# Fitting a minibinder to a carboxypeptidase-like regulatory domain

How can a small protein grip greasy side chains that lie among charged and polar ones? It has to cover the former without stranding the latter. That was the problem at this site on a carboxypeptidase-like regulatory domain-containing protein from Hymenobacteraceae. All structures and outcomes here were computationally predicted, with no experimental check.

Target sequence: MVVRLLFVFLVTLLTTSTYGQTKVLTGRTIDEHFQPLSNAAIHTIDSTFTTRADEDGYFRIEVPVNTSKLVAWYVGLETDTFNIESKCYINMLLLDDIKIEFQTVEEAKKFDKKRKKHKKPLYKEAIKKGILKEEKFCS

Starting binder: SIYMRFKSEKMYKKALEFTDDFIKNIKKYNPAYTAESEHFADPEEGKYEILLYIEKEGGEDDESLIKVKSEFRKTMQDYLFQ

This is the structural model for those sequences.
Amino acid sequence: MVVRLLFVFLVTLLTTSTYGQTKVLTGRTIDEHFQPLSNAAIHTIDSTFTTRADEDGYFRIEVPVNTSKLVAWYVGLETDTFNIESKCYINMLLLDDIKIEFQTVEEAKKFDKKRKKHKKPLYKEAIKKGILKEEKFCS
Amino acid sequence: SIYMRFKSEKMYKKALEFTDDFIKNIKKYNPAYTAESEHFADPEEGKYEILLYIEKEGGEDDESLIKVKSEFRKTMQDYLFQ
């Protein structure tokens, strides 16, 4: 009985120590017309860690150190996923949601590629205008 | 009619498309929304009120329409997360 209780205690200690360390990520959310996304929802893939952007579209979220992606959601805009990599300041640009009827897999891939290609000059322009900053890498 | 207040049929159609999409998104995330807001209690009256606002505040150029769309999306976002 005592040995079984010690085993359960040891297993519990091992599992709790896995979730101890966190990191803080900041950034800004904007739309394709460079308007800040006030109250945008930013969260981890499983939504266990979540925050909302302020009135100027700035956010601060504390997540586990092993977190690799964030999701940004805003009503009427295309939900997107953003790779954290080694960044600590992350730019988030969301495109207008385009209603697409049924598509083949190939049409969906072409559409997604076109949407990603469309974002690149928008990020550059927003940085040039001072609306977005250069992303910052922190370790 | 509100159609005749717009400078062009093109701008009226853009405003109408946005208005229909906005109301659809509100209903998608809060099915009771249209019953509780005086602005959207009657879908047809709600559409008319939004079109009046776009005509008044958005004018007849694309830049003004972009601003109005952003303002309505913000209003909807704040409503959904209050």
């Amino acid at each position: 009985m005592v040995v079984r209780l010690l085993f359960v205690f040891l297993v519990t200690l091992l599992t709790t120590s896995t979730y101890g360390q966190t990191k803080v990520l900041t950034g800004r959310t904007i739309d394709e017309h460079f308007q800040p996304l006030s109250n945008a929802a930013i969260h981890t893939i499983d939504s266990t860690f979540t925050t909302r952007a302020d009135e100027d579209g700035y956010f601060r979220i504390e997540v586990p150190v092993n977190t690799s992606k964030l999701v940004a959601w805003y009503v009427g805009l295309e939900t997107d996923t953003f790779n954290i990599e080694s960044k600590c300041y992350i730019n988030m640009l969301l495109l207008d949601d385009i209603k697409i009827e049924f598509q083949t897999v190939e049409e969906a891939k072409k559409f997604d590629k076109k949407r990603k290609k469309h974002k690149k000059p928008l990020y550059k322009e927003a940085i040039k205008k001072g609306i977005l900053k250069e992303e910052k890498f922190c370790s | 009619s509100i159609y005749m207040r717009f400078k062009s049929e093109k701008m009226y159609k853009k405003a109408l498309e946005f208005t229909d999409d906005f109301i659809k998104n509100i209903k998608k995330y809060n099915p009771a929304y249209t019953a509780e807001s005086e602005h959207f209690a009657d879908p047809e009256e709600g559409k008319y009120e939004i079109l009046l606002y776009i005509e008044k505040e958005g004018g007849e150029d694309d830049e003004s329409l972009i601003k109005v769309k952003s303002e309505f999306r913000k209003t909807m976002q704040d409503y959904l997360f209050q």

The 82-residue binder initially relied on its second helix, with some help from the first. Each step mutated the running best and was compared with it. Residues belong to the binder unless marked as the target's.

## Step 1: Position 70

Arginine in place of Ser70 left computed binding about level. On the second helix, serine had grazed target Asp31 and Gln35. Arginine rested against that glutamine but formed no salt bridge, and the mutation was not kept.

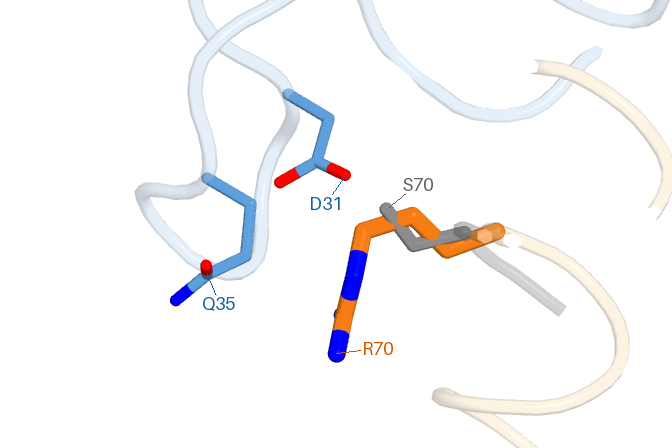
Arginine (orange) in place of Ser70 (gray), with target Asp31 and Gln35 (blue). Throughout, dashed lines are the polar contacts of just the one model drawn; the text follows the consensus of the predictions, so the two can differ.

## Step 2: Positions 70, 73 and 81

With glycine in place of Ser70, serine in place of Arg73 and leucine in place of Phe81, the design ranked far lower. No reliable pose emerged. Arg73 had paired with target Asp96, while Phe81 had lain against target Ala41, Arg52 and Trp73. Shrinking either could have mattered, as could putting flexible glycine in a helix.

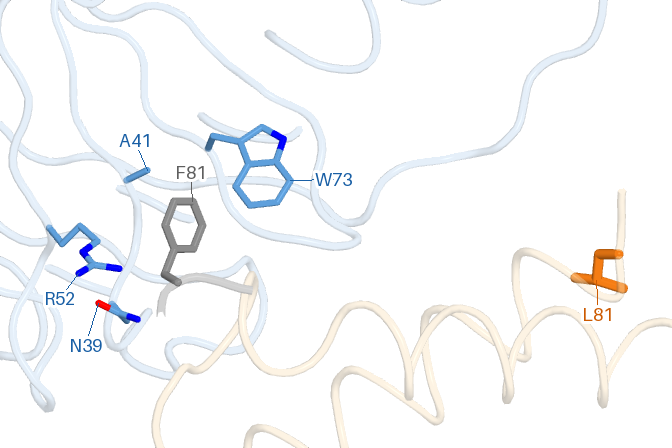
Leucine in place of Phe81, overlaid on the earlier pose near target Ala41, Arg52 and Trp73.

## Step 3: Positions 70, 73 and 74

Alanine in place of Ser70, methionine in place of Arg73 and proline in place of Lys74 sharply lowered computed binding. The binder's placement became uncertain. Methionine cannot form a salt bridge with target Asp96, and proline, replacing a lysine that touched target Ser38, may have disrupted the second helix.

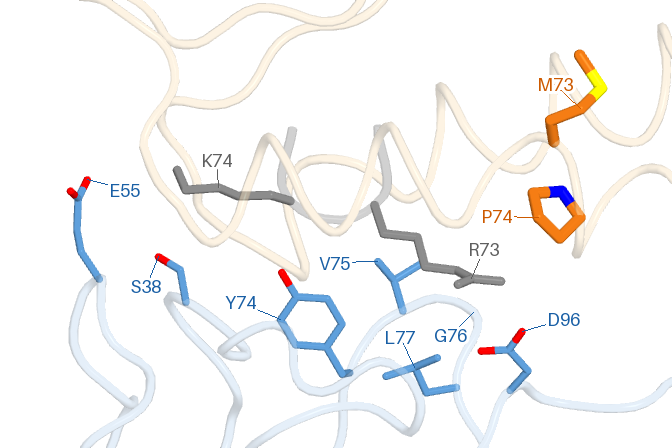
Methionine in place of Arg73 and proline in place of Lys74, overlaid on the earlier pose near target Ser38, Leu77 and Asp96.

## Step 4: Positions 66 and 77

Leucine in place of Ile66 and glutamate in place of Gln77 came out far behind in the prediction, without a dependable pose. Ile66 had touched target His33. Gln77 had hydrogen-bonded to the backbone of target Asn39 and Val75. Glutamate lacks the amide's hydrogen bond donor, a plausible cause, though the mutations were not separated.

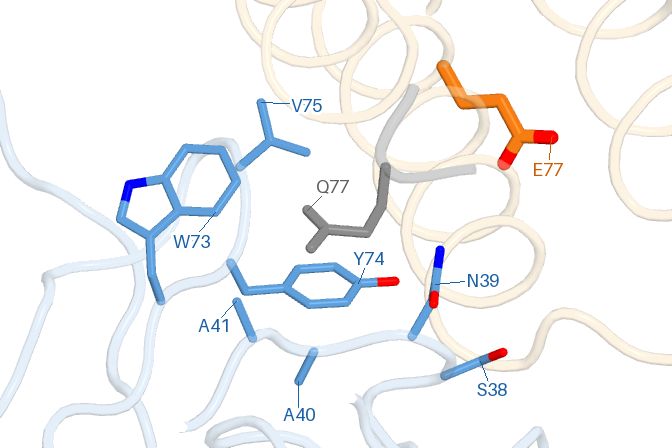
Glutamate in place of Gln77, overlaid on the earlier pose near target Asn39 and Val75.

## Step 5: Positions 22, 38 and 39

Tyrosine in place of Phe22, tyrosine in place of Glu38 and proline in place of His39 strengthened the modelled interaction. This became the running best.

None of these positions, on the first helix and second strand, held a steady target contact before or after, so the effect was presumably indirect. The binder shifted, and its first strand gained contacts: Arg5 paired with target Asp97, and Phe6 met target Trp73. Tyr29 left that tryptophan, and Lys69 lost its salt bridge to target Asp96.

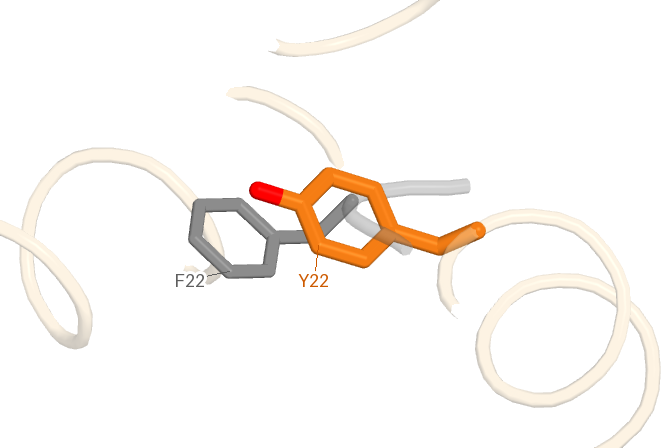
Tyrosine in place of Phe22, with the old binder overlaid on the new pose and no target residue nearby.

## Step 6: Positions 70 and 82

Arginine in place of Ser70 and asparagine in place of Gln82 raised computed binding, and both were carried forward. Where serine had brushed target Gln35, arginine lay against it and, unlike in step 1, formed a salt bridge with target Asp31. The shifted pose may have allowed this pairing. Position 82 stayed free of steady contacts, but its contribution cannot be excluded.

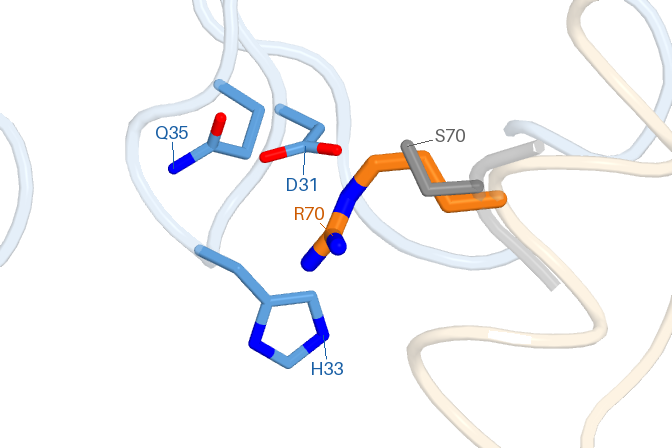
Arginine in place of Ser70, with target Asp31, His33 and Gln35.

## Step 7: Positions 7 and 78

Arginine in place of Lys7 and glutamine in place of Asp78 were predicted to destabilize the complex substantially. Lys7, in a loop, had hydrogen-bonded to target His43 and touched target Trp73; Asp78, on the second helix, had hydrogen-bonded to target Asn39. Both replacements only skimmed the surface, perhaps because their longer side chains fitted poorly in this pose.

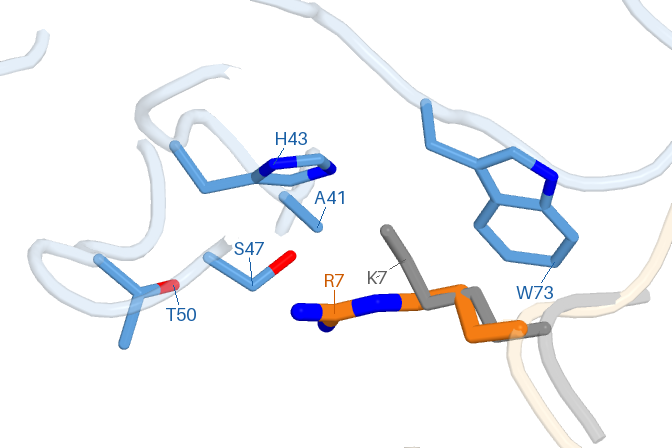
Arginine in place of Lys7, with target His43, Ser47 and Trp73.

## Step 8: Position 51

With isoleucine in place of Leu51, the design ranked far higher and became the running best. This third-strand position went from no steady contact to just grazing target Lys99. More tellingly, the binder shifted and Tyr3 settled against target Asp97, Ile98 and Lys99, while Arg5 and Lys7 released target Trp73. Isoleucine branches close to the backbone and suits strands, so it may have adjusted the sheet that presents Tyr3.

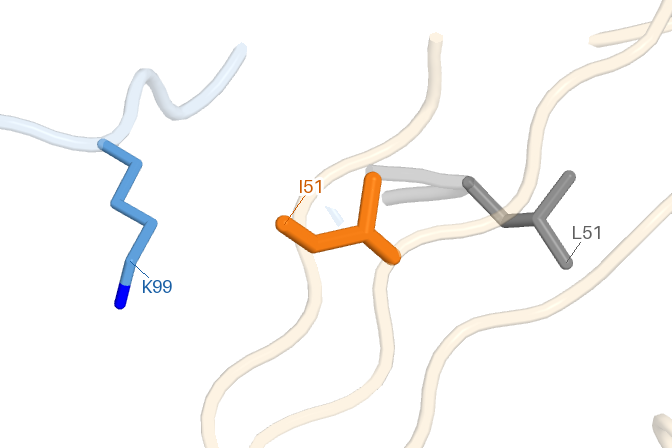
Isoleucine in place of Leu51 near target Lys99, with the old binder overlaid on the new pose.

## Step 9: Positions 5, 70 and 76

Alanine in place of Arg5, methionine in place of Arg70 and phenylalanine in place of Met76 made the modelled interaction much weaker. The salt bridges to target Asp97 and Asp31 vanished, although methionine touched target His33 and Gln35, and phenylalanine still met target Val75. The pose also moved, taking Tyr3 off target Asp97 and Ile98. Any of these changes could have contributed.

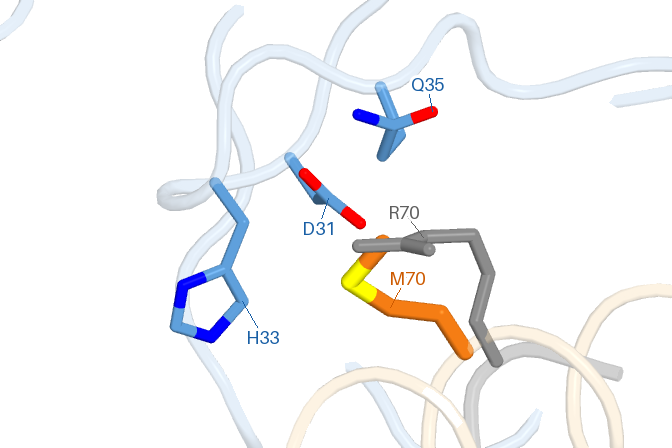
Methionine in place of Arg70, with target Asp31, His33 and Gln35.

## Step 10: Position 77

Arginine in place of Gln77 sent computed binding steeply down and left the pose unresolved. Besides its backbone hydrogen bonds, glutamine had nestled against target Asn39, Trp73 and Tyr74. Together with step 4, this suggested a niche suited to a neutral amide of just that length.

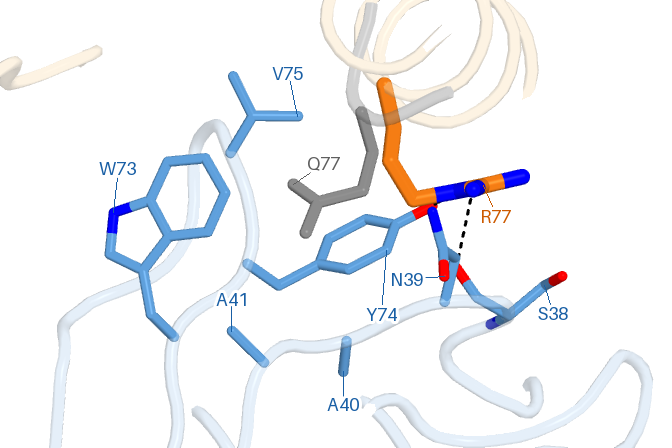
Arginine in place of Gln77, with target Asn39, Trp73, Tyr74 and Val75.

## Step 11: Positions 46 and 67

Lysine in place of Gly46 and glutamate in place of Lys67 ranked far lower. Neither position, on the third strand and second helix respectively, had steady target contacts in either design. Yet Tyr3 lost its hold, and Arg5 and Lys7 returned to target Trp73, reversing the exchange of step 8. The contacts did not reveal why.

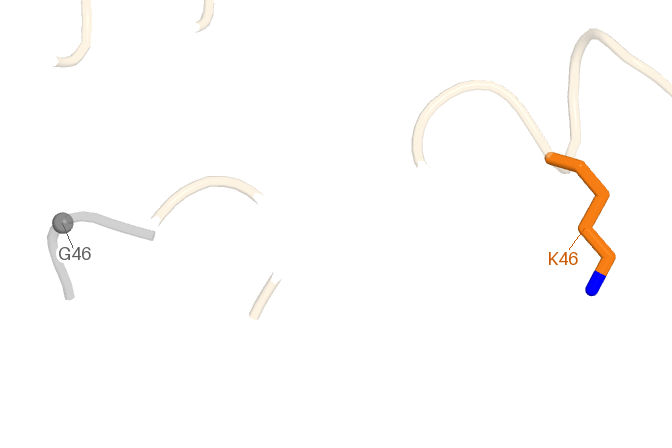
Lysine in place of Gly46, with the old binder overlaid on the new pose and no target residue nearby.

## Step 12: Positions 80 and 81

Tyrosine in place of Leu80 and tyrosine in place of Phe81 came out far behind in the prediction. Tyr81 preserved phenylalanine's contacts, whereas Tyr80 kept target Trp73 but lost target Val75. The binder shifted and Tyr3 came away. The bulkier, more polar side chains may have suited this greasy patch poorly.

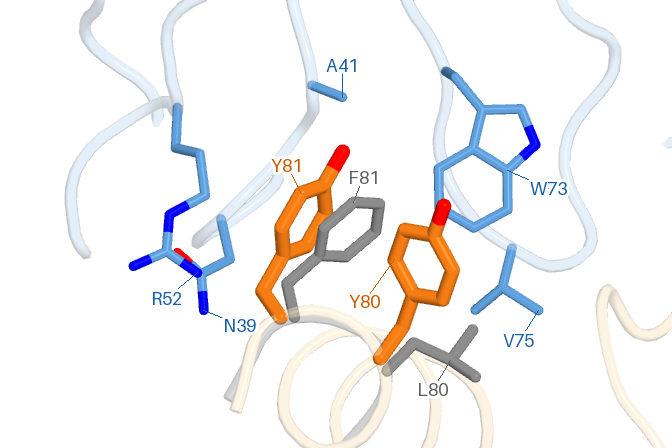
Tyrosines in place of Leu80 and Phe81, with target Arg52, Trp73 and Val75.

## Step 13: Positions 5, 7 and 49

Glutamate in place of Arg5, arginine in place of Lys7 and aspartate in place of Glu49 hardly changed computed binding and were not kept. Glu5 put a like charge beside target Asp97, but Asp49 maintained the salt bridge to target Lys99. Arg7 kept the hydrogen bond to target His43 and added contact with target Trp73. Either this offset the lost Arg5 salt bridge, or that bridge mattered little. Arginine at position 7 was evidently tolerable here, despite step 7.

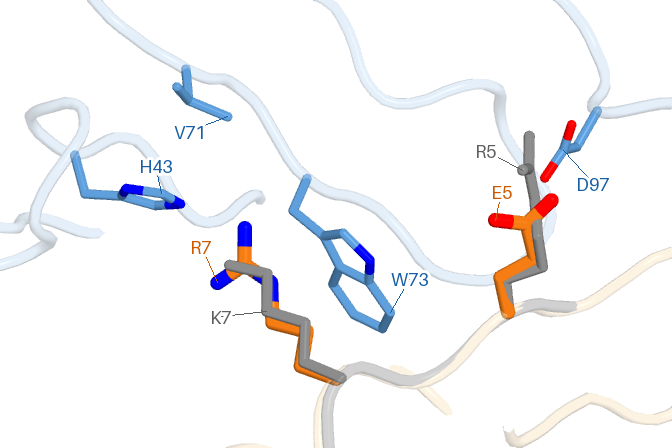
Arginine in place of Lys7 and glutamate in place of Arg5, with target His43, Trp73 and Asp97.

## Step 14: Positions 13, 32 and 39

Glutamine in place of Lys13, asparagine in place of Ala32 and serine in place of Pro39 ranked about the same. Old and new residues alike lacked steady target contacts. The running best stayed, though its Pro39 appeared replaceable.

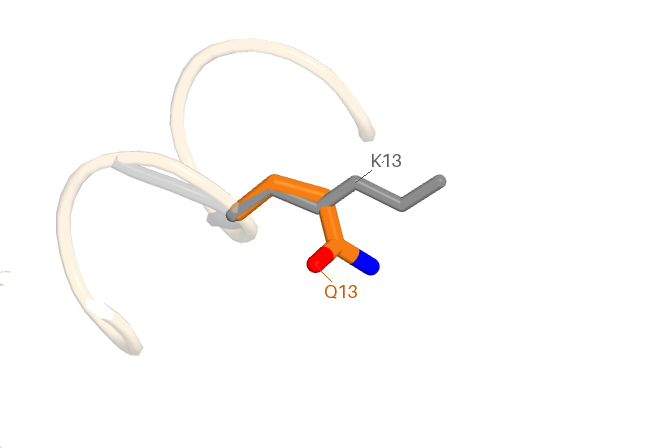
Glutamine in place of Lys13, with no target residue nearby.

## Step 15: Positions 28, 31 and 32

Glutamate in place of Lys28, glutamate in place of Pro31 and aspartate in place of Ala32 left the modelled interaction essentially unchanged. The added negative charge, on the first helix and following loop, made no lasting contact with the target. These mutations were also set aside.

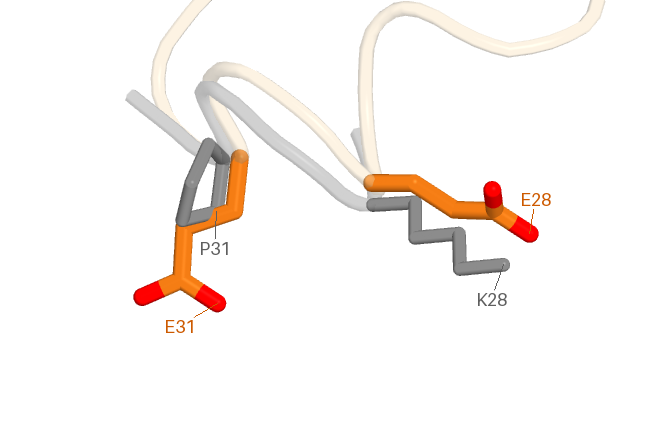
Glutamates in place of Lys28 and Pro31, with no target residue nearby.

## Step 16: Positions 2 and 11

Leucine in place of Ile2 and leucine in place of Met11 finished roughly even in the prediction and were not adopted. Ile2's glancing touch on target Gly76 disappeared, as did Met11's contact with target Trp73 and Phe81's with target Ala41. All seemed peripheral.

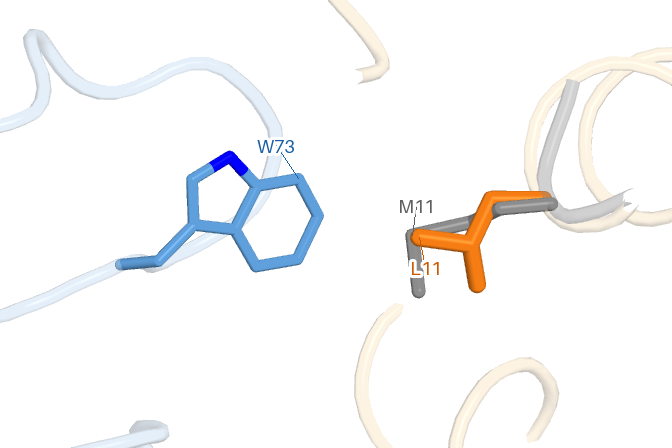
Leucine in place of Met11, with target Trp73.

## Step 17: Positions 6 and 49

With tyrosine in place of Phe6 and alanine in place of Glu49, computed binding fell sharply. Phe6 had covered target Trp73 and Val75, and Glu49 had paired with target Lys99. Neither replacement held a steady contact, the pose moved, and Tyr3 detached. The added hydroxyl, the missing charge or both could have been responsible.

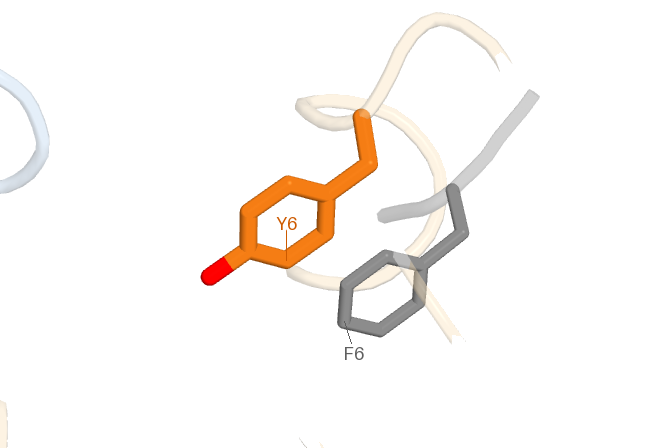
Tyrosine in place of Phe6, with the old binder overlaid on the new pose and no target residue nearby.

## What this target wants

The overall best came from step 8 and carried Tyr22, Tyr38, Pro39, Ile51, Arg70 and Asn82. It ranked far above the start, with a confidently predicted interface.

Final binder: SIYMRFKSEKMYKKALEFTDDYIKNIKKYNPAYTAESYPFADPEEGKYEIILYIEKEGGEDDESLIKVKREFRKTMQDYLFN

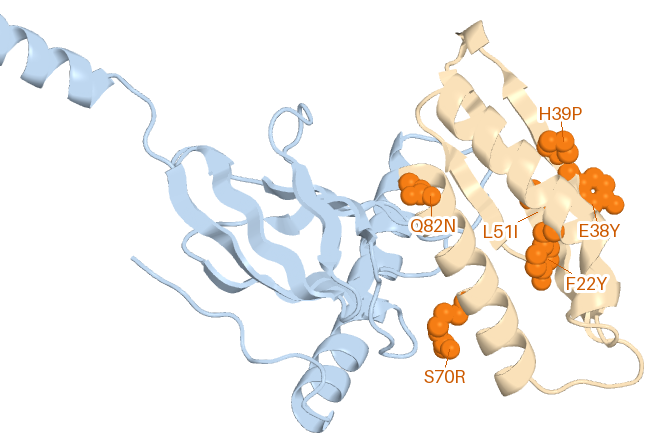
The final complex, with the target pale blue, the binder pale orange and mutated side chains as orange spheres.

The predictions favored hydrophobic cover for target Trp73 and Val75, supplied by Phe6, Met76, Leu80 and Phe81. Beside it, they favored glutamine at position 77, bonding to the target's backbone. Around the edge, the preferred designs offered matching polar partners: Arg70 for target Asp31, an acid at position 49 for target Lys99, Asp78 for target Asn39, and lysine or arginine at position 7 for target His43.

They also favored isoleucine at position 51, with Tyr3's ring against target Asp97, Ile98 and Lys99. Every later variant that lost Tyr3 contacts ranked far lower.

The predictions argued against charge at position 77. Less directly, since these mutations came in groups, they discouraged glycine or proline in the second helix and extra tyrosines on the greasy patch. Distant positions were often tolerant, but some mutations with no steady target contact still changed how the binder was predicted to sit.